# Designing a minibinder for a Flavobacterium DUF4907 protein

The target is a DUF4907 domain-containing protein from Flavobacterium.

Target sequence: MTTKINNYYRCIKLYSTIAVLLLLTSSCNTKQTNAPQSTVYRAGSGFGYSISIKGKLLIKQDFIPGIEGNTAFCDSLDAVKVSNCVIDKIKHKQMPGITQQDLDSLKIKTKC

Starting binder sequence: GDEDESGYANDVLELFSEDGDYTIEAEWKGRDEAKVKAADALIGRLIRAFAFDSENADEILDEVEEEMKELAEKYKDDPDFKLKVKIKKN

Predicted starting complex, target first:
Amino acid sequence: MTTKINNYYRCIKLYSTIAVLLLLTSSCNTKQTNAPQSTVYRAGSGFGYSISIKGKLLIKQDFIPGIEGNTAFCDSLDAVKVSNCVIDKIKHKQMPGITQQDLDSLKIKTKC
Amino acid sequence: GDEDESGYANDVLELFSEDGDYTIEAEWKGRDEAKVKAADALIGRLIRAFAFDSENADEILDEVEEEMKELAEKYKDDPDFKLKVKIKKN
């Protein structure tokens, strides 16, 4: 009966397995990317967005673009949708303006 | 009627240079798609310069500012077109 030696080897193998698992979980550095990133914030009675690159502010947008008037977004999800649309346009060197057709396609609420 | 507002744009935003040297508040709006797209292209050029070409951003800003002034003067008598750009040097 050599069960005591087997217990030592099982502990060593378990530590080795745990060490490998910890290495897999500890190396997830948040990549500081050159890609534009959006942040949504409260603006007046609604929401706006900002777009940053390399952690530096590039655009601040307090109002729903593409409609008449200075109306903040009704909710944060709509601000996210439009900000991602603008980011996509910037990345693909398209004209960054948001039209009423863009707002309709994204199903943005324009009356709160 | 009111459905004839195709091409309508109305936007006010703030742009920030990478080094914080400039803050630009831009407003452009209108009902004529071609005029709005001309303004939109100039704003897009500024955004891309500040985002991806900061070494040339000051030169591009000077060029775009002159082109915006020309565009605004060209259409100054059009009541349905507005292009205002306010540049703040920090």
């Amino acid at each position: 009966m050599t069960t005591k030696i087997n217990n030592y080897y099982r502990c060593i193998k378990l530590y080795s397995t745990i060490a490998v698992l910890l290495l897999l979980t500890s190396s997830c550095n948040t990549k500081q990317t050159n890609a534009p990133q959006s942040t949504v914030y409260r603006a007046g009675s609604g929401f706006g967005y900002s777009i940053s690159i390399k952690g530096k502010l590039l655009i601040k947008q307090d109002f729903i673009p593409g409609i008449e008037g200075n109306t903040a977004f009704c909710d944060s999800l709509d601000a996210v949708k439009v900000s991602n649309c603008v980011i996509d346009k910037i990345k693909h060197k398209q004209m960054p303006g948001i039209t009423q057709q863009d707002l309709d396609s994204l199903k943005i609420k324009t009356k709160c | 009627g009111d459905e004839d507002e195709s091409g309508y744009a109305n936007d006010v935003l703030e742009l920030f240079s990478e080094d914080g040297d400039y803050t630009i508040e831009a407003e452009w709006k209108g009902r004529d798609e071609a005029k709005v797209k001309a303004a939109d292209a100039l704003i897009g050029r500024l955004i891309r310069a500040f985002a991806f070409d900061s070494e040339n951003a000051d030169e591009i800003l000077d060029e775009v500012e002159e082109e915006m002034k020309e565009l605004a003067e060209k259409y100054k008598d059009d009541p349905d077109f507005k292009l205002k750009v306010k540049i703040k040097k920090n």

All structures and binding effects described here are predicted by computer, not measured in a laboratory.

## Helix 1 and strand 1

Q: Binder D40, in helix 1, packs on target M95 and hydrogen-bonds to the backbone of G97. What does D40→N do?

A: Predicted binding is about the same, so the starting design remains the incumbent, the best so far. N40 only grazes target P96 and G97, suggesting that the aspartate's contacts contribute little.

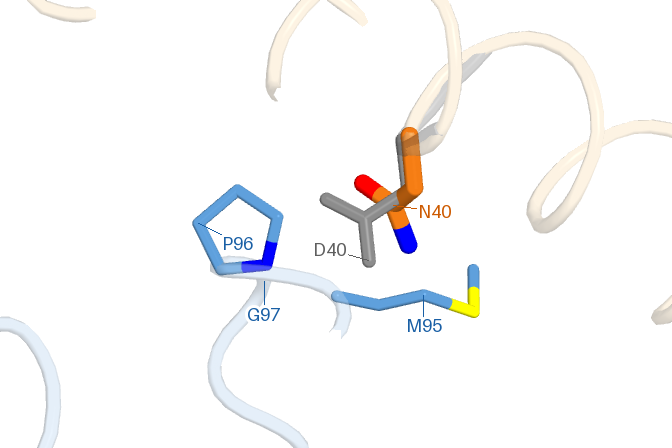
D40→N is shown near target M95, P96 and G97, with the old side chain gray, the new one orange and target residues blue. Here and below, any dashes link polar atoms that lie close in one sampled model; the text goes by what most predictions agree on, which may be fewer bonds.

Q: Binder D11, in strand 1, hydrogen-bonds to target Q61 and rests against P65. How does D11→N fare?

A: This variant is predicted to bind more tightly and becomes the incumbent. N11 packs on target G97 and hydrogen-bonds to the backbone of I98, while binder E18 gains a salt bridge to target K56. A neutral amide can both donate and accept hydrogen bonds, which may suit this backbone-lined spot better than a carboxylate.

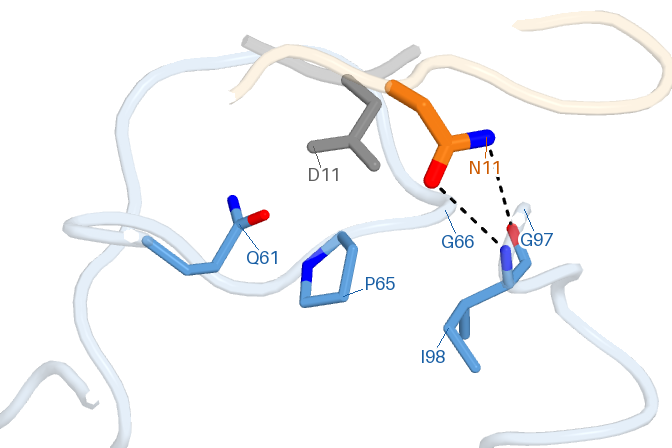
D11→N with target Q61, P65, G97 and I98.

Q: Binder F16 lies against target L57, L58 and K60 and pairs its backbone with L58. What follows from F16→Y?

A: The prediction hardly moves, and F16 stays. Tyrosine keeps the same contacts, so its hydroxyl seems tolerated but unused.

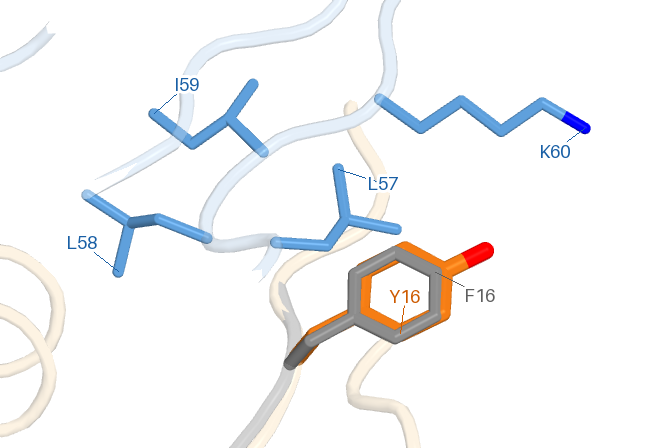
F16→Y with target L57, L58 and K60.

## Strand 1 and the adjoining loop

Q: Binder E18, in the loop after strand 1, packs on target K56 and forms a salt bridge with it. What is the effect of E18→L?

A: It is a predicted gain, and L18 is carried forward. Leucine contacts target I53, K56 and L58, and binder A41 now touches target M95. Covering this hydrophobic patch is probably worth more than a surface salt bridge that competes with water.

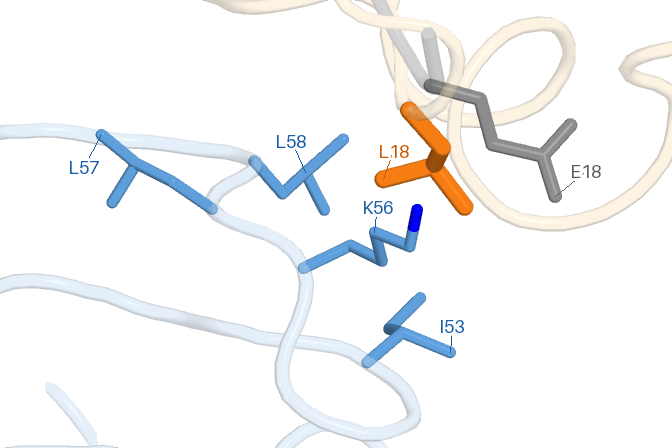
E18→L with target I53, K56 and L58.

Q: Binder L15 rests on target L58. What happens with L15→V?

A: The variant is predicted to bind more weakly and is set aside. The shorter valine scarcely reaches target L58, and binder A9 loses its contact with target T99. Reduced packing may contribute, at least in this background.

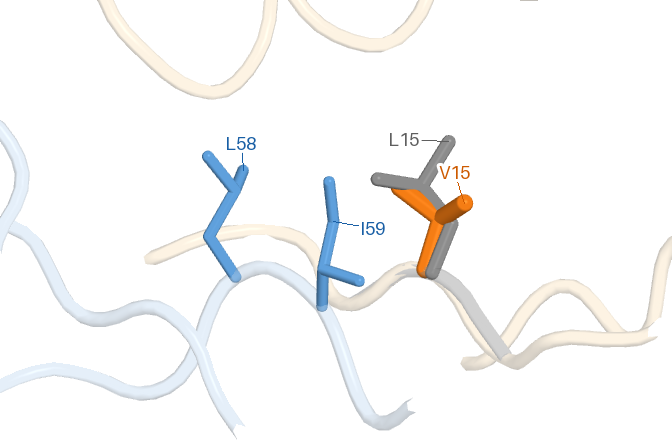
L15→V with target L58 and I59.

Q: Binder A9, early in strand 1, packs on target T99. How does A9→V compare?

A: The change is computed to be unfavorable, so alanine stays. Although larger, valine only brushes target T99. Its branching close to the backbone may fit poorly here.

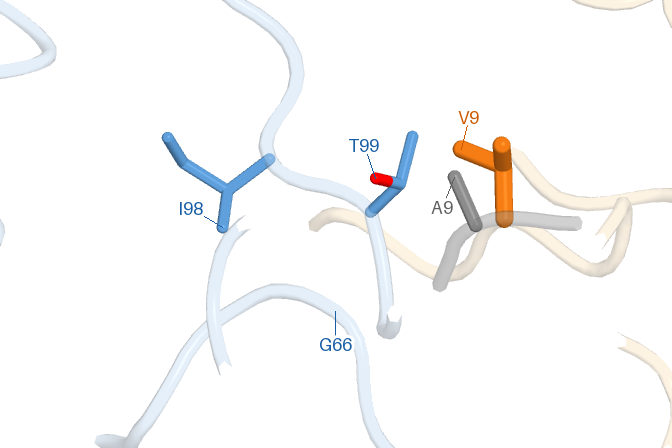
A9→V with target G66, I98 and T99.

Q: Binder S17 just grazes target L57, while binder L18 covers target I53, K56 and L58. What do S17→P and L18→Q do together?

A: They bring a large predicted loss and are dropped. P17 makes no lasting contact, and Q18 keeps only target K56. Glutamine gives up the hydrophobic packing and proline may distort the loop, but their shares cannot be separated.

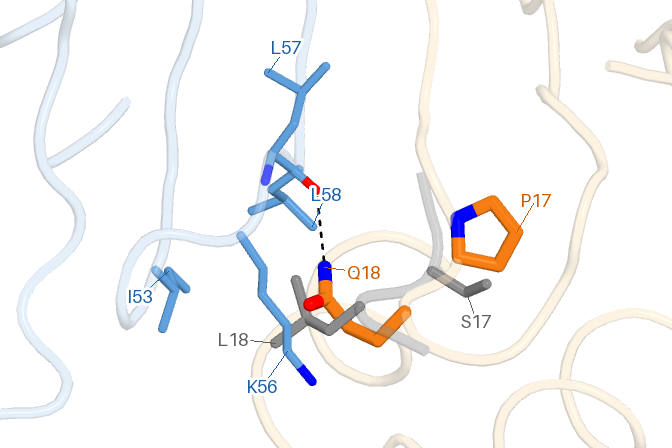
S17→P and L18→Q with target I53, K56, L57 and L58.

Q: Binder N11 contacts target G97 and the backbone of I98, and binder L13 lightly touches target I59, K60 and Q61. What comes of N11→D with L13→M?

A: The pair is far less likely to bind, by the model, and the incumbent stands. M13 packs on target I59, but D11 loses the asparagine's contacts and only skims target Q61 and P65. This agrees with the earlier preference for asparagine, though methionine may also play a part.

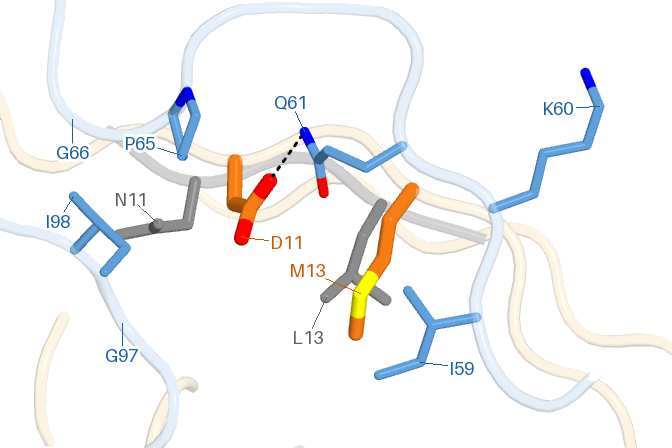
N11→D and L13→M with target I59, Q61, P65, G97 and I98.

## Helix 1 and the start of strand 1

Q: Binder G44, in helix 1, makes only faint contact with target P96. What does G44→A do?

A: Predicted binding is weaker, and glycine stays. A44 packs on target P96, but the strand's contacts rearrange, with binder N10 losing its packing on target I67 and E68. Alanine usually suits helices, yet here even a methyl group may push the partners out of position.

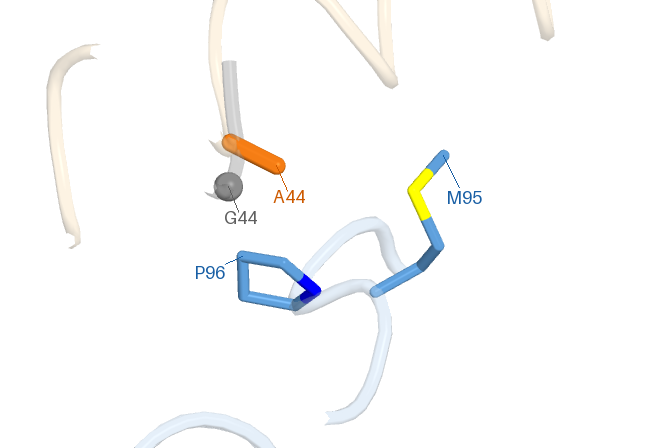
G44→A with target M95 and P96.

Q: One helical turn along, binder R48 lies against target K93. How does R48→Y fare?

A: It is computed to be strongly unfavorable and is not kept. Y48 packs on target I90 and K93 and hydrogen-bonds to the backbone of Q94, while binder A9, N11 and L15 lose packing on target T99, G97 and L58, respectively. The local contacts do not explain the loss, though the bulky ring may shift the binder.

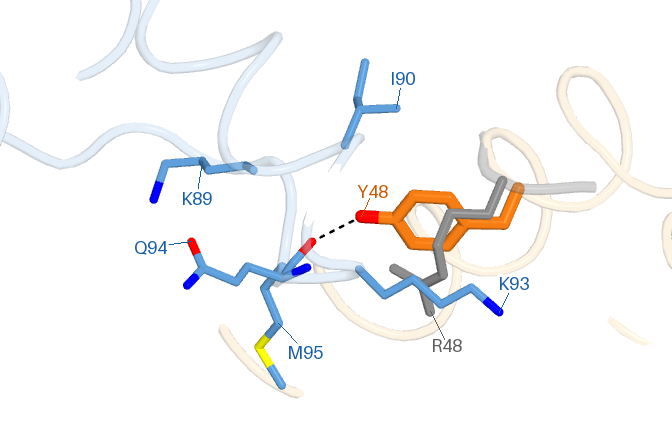
R48→Y with target I90, K93 and Q94.

Q: Binder N10 pairs its backbone with target G66 and packs on I67 and E68, and binder R48 still rests on target K93. What about N10→Q with R48→L?

A: This variant is predicted to bind more tightly and is the new incumbent. Q10 pairs its backbone with target G66 and I67, packs on G69, and hydrogen-bonds to N70 and the G69 backbone. L48 packs on target I90 and K93. Binder N11 trades target G97 and I98 for a hydrogen bond to the G66 backbone.

Glutamine's length may let it reach farther along the target loop, while leucine removes a positive charge beside a lysine and adds hydrophobic contact. Neither change is tested alone, so neither can take the credit.

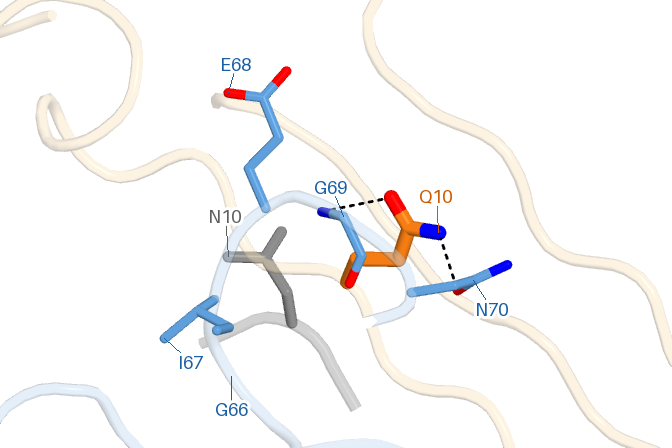
N10→Q with target G66, I67, E68, G69 and N70.

## The middle of strand 1

Q: Binder L13 now barely reaches target K60 and Q61. What is the effect of L13→I?

A: Predicted binding is essentially unchanged, and L13 stays. Isoleucine packs on target I59, but binder L15 loses target L58, so one contact may offset the other.

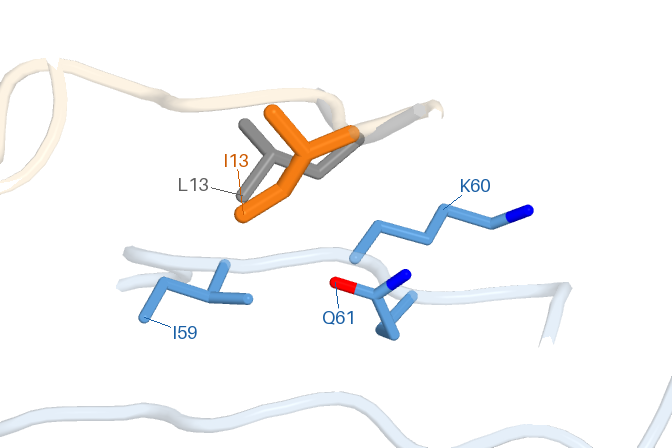
L13→I with target I59, K60 and Q61.

Q: Binder E14 pairs its backbone with target K60. Binder F16 does so with target L58 and packs on L57 and L58. What do E14→A and F16→L do?

A: The variant is predicted to bind much more weakly and is discarded. Both backbone pairings disappear, leaving A14 grazing target I59, K60 and Q61, and L16 grazing L57. Side chains may help hold this strand in place, though either change could be responsible.

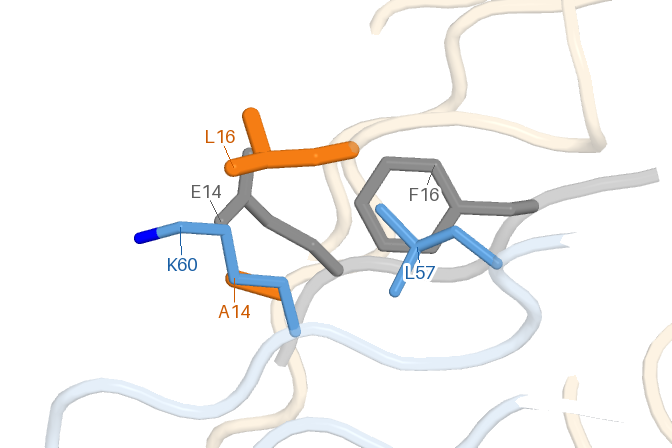
E14→A and F16→L with target L57 and K60, the old binder laid onto the new pose.

## Helix 2 and strand 1

Q: Binder E66, in helix 2, has no consistent contact with the target. What follows from E66→A?

A: The change is computed to be neutral and is not adopted. Alanine makes no consistent contact either, as expected for a position away from the interface.

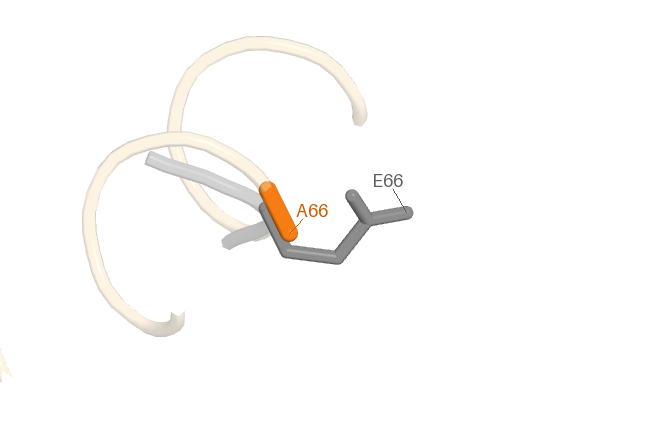
E66→A, with no target residue close enough to be drawn.

Q: In the incumbent, binder A9 now packs on target G66. How does A9→Q compare?

A: It is about as likely to bind, by the model, and A9 stays. Q9 also rests on target G66. Unlike valine, glutamine does not branch near the backbone, which may explain the tolerance, though the background has changed too.

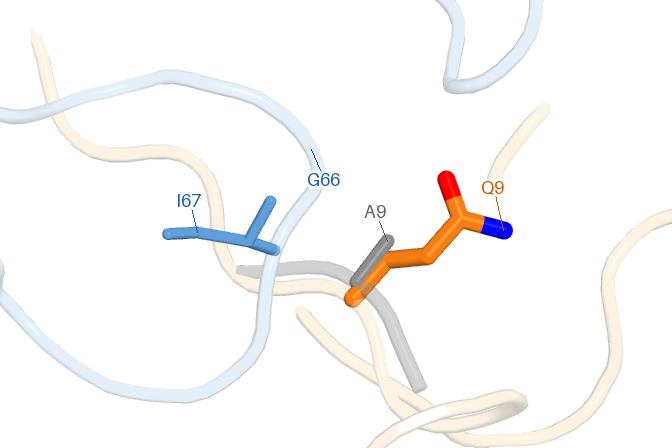
A9→Q with target G66 and I67, the old binder laid onto the new pose.

Q: Binder A9 touches target G66, and binder L15 touches target L58. What happens when A9→Q is combined with L15→V?

A: There is no clear predicted gain or loss, so the incumbent holds. Q9 skims target G66 and I67, V15 skims L58, and binder F16 gains packing on target I59. The earlier cost of V15 therefore seems to depend on context, and the new F16 contact may compensate.

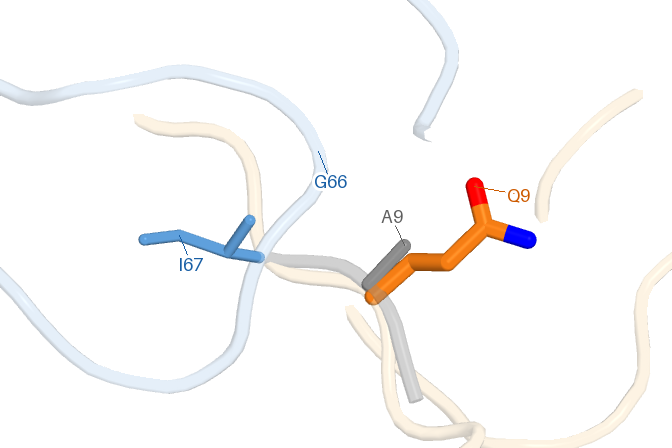
A9→Q with target G66 and I67.

## The end of helix 1 and the loop before strand 1

Q: Binder F50 has only a glancing contact with target L58. What does F50→V do?

A: The result is a predicted loss, and F50 is retained. Valine packs on target L58, but binder L48 loses target I90. The phenylalanine ring may help position the helix rather than grip the target itself.

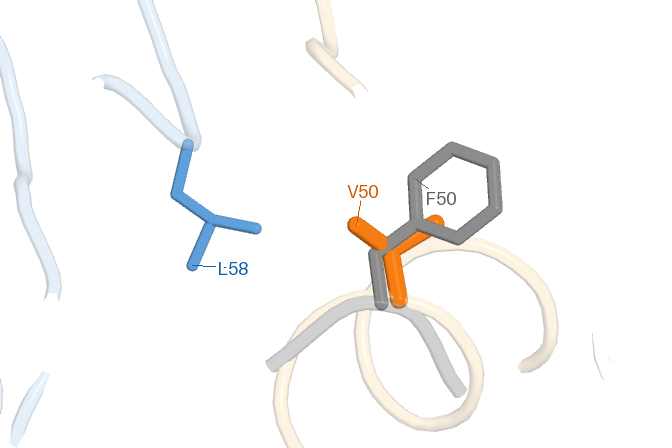
F50→V with target L58.

Q: Binder F52 packs on target I90 and K93. How does F52→H fare?

A: The variant is far less likely to bind, by the model, and is dropped. H52 still touches target K93, but exchanges packing on I90 for a hydrogen bond to its backbone. Binder Q10 also loses target G69. A polar ring is probably a poor cover for the isoleucine.

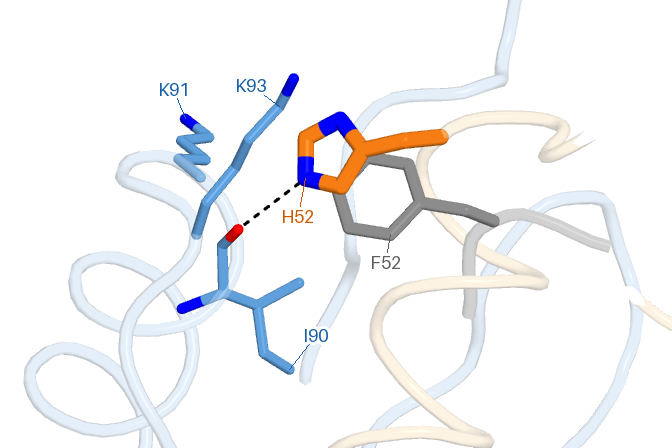
F52→H with target I90, K91 and K93.

Q: Binder Y8, in the loop before strand 1, packs on target E68, and binder L13 lightly touches target K60 and Q61. What comes of Y8→F with L13→H?

A: The pair is computed to be strongly unfavorable and is not kept. F8 has no lasting contact, H13 packs on target F63, and binder N11 loses its hydrogen bond to target G66. The missing hydroxyl, the polar ring within the strand, or both could be the cause.

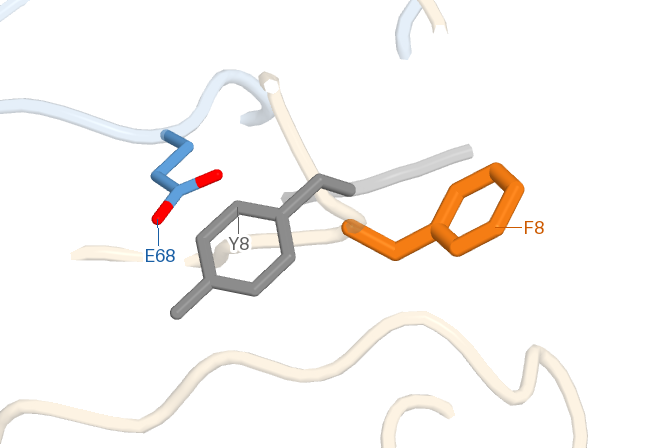
Y8→F with target E68.

## What this target wants from a binder

The best design carries N10→Q, D11→N, E18→L and R48→L. It is predicted to bind much more tightly than the starting design, with a confidently modelled interface.

Final binder sequence: GDEDESGYAQNVLELFSLDGDYTIEAEWKGRDEAKVKAADALIGRLILAFAFDSENADEILDEVEEEMKELAEKYKDDPDFKLKVKIKKN

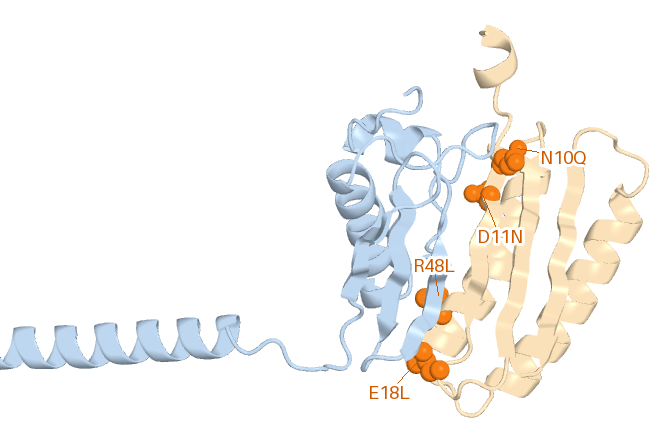
The final complex, with the target pale blue, the binder pale orange and the side chains that differ from the start as orange spheres.

The predictions favor a binder strand that pairs with the target's backbone, through binder E14 and F16 at target K60 and L58, and through binder Q10 at target G66 and I67. Binder V12 adds a hydrogen bond to target Q61 and packs on F63. Near the target's G66 to N70 loop, neutral amides suit binder positions 10 and 11, although Q10 is tested only alongside L48.

Hydrophobic side chains are favored on either flank. On one, binder position 16 takes phenylalanine or tyrosine against target L57 and L58, and binder L18 covers target I53, K56 and L58. On the other, binder I47 meets target I59, I90 and P96, while binder L48 and F52 cover target I90 and K93. Binder G44 and F50 are best kept despite their slight direct contact.

The predictions argue against acidic side chains at binder positions 11 and 18, tyrosine at 48, histidine at 52 and, in the background tested, valine at 9. They also disfavor combinations that loosen the strand pairing. A new local contact is not enough if it unsettles the rest of the interface.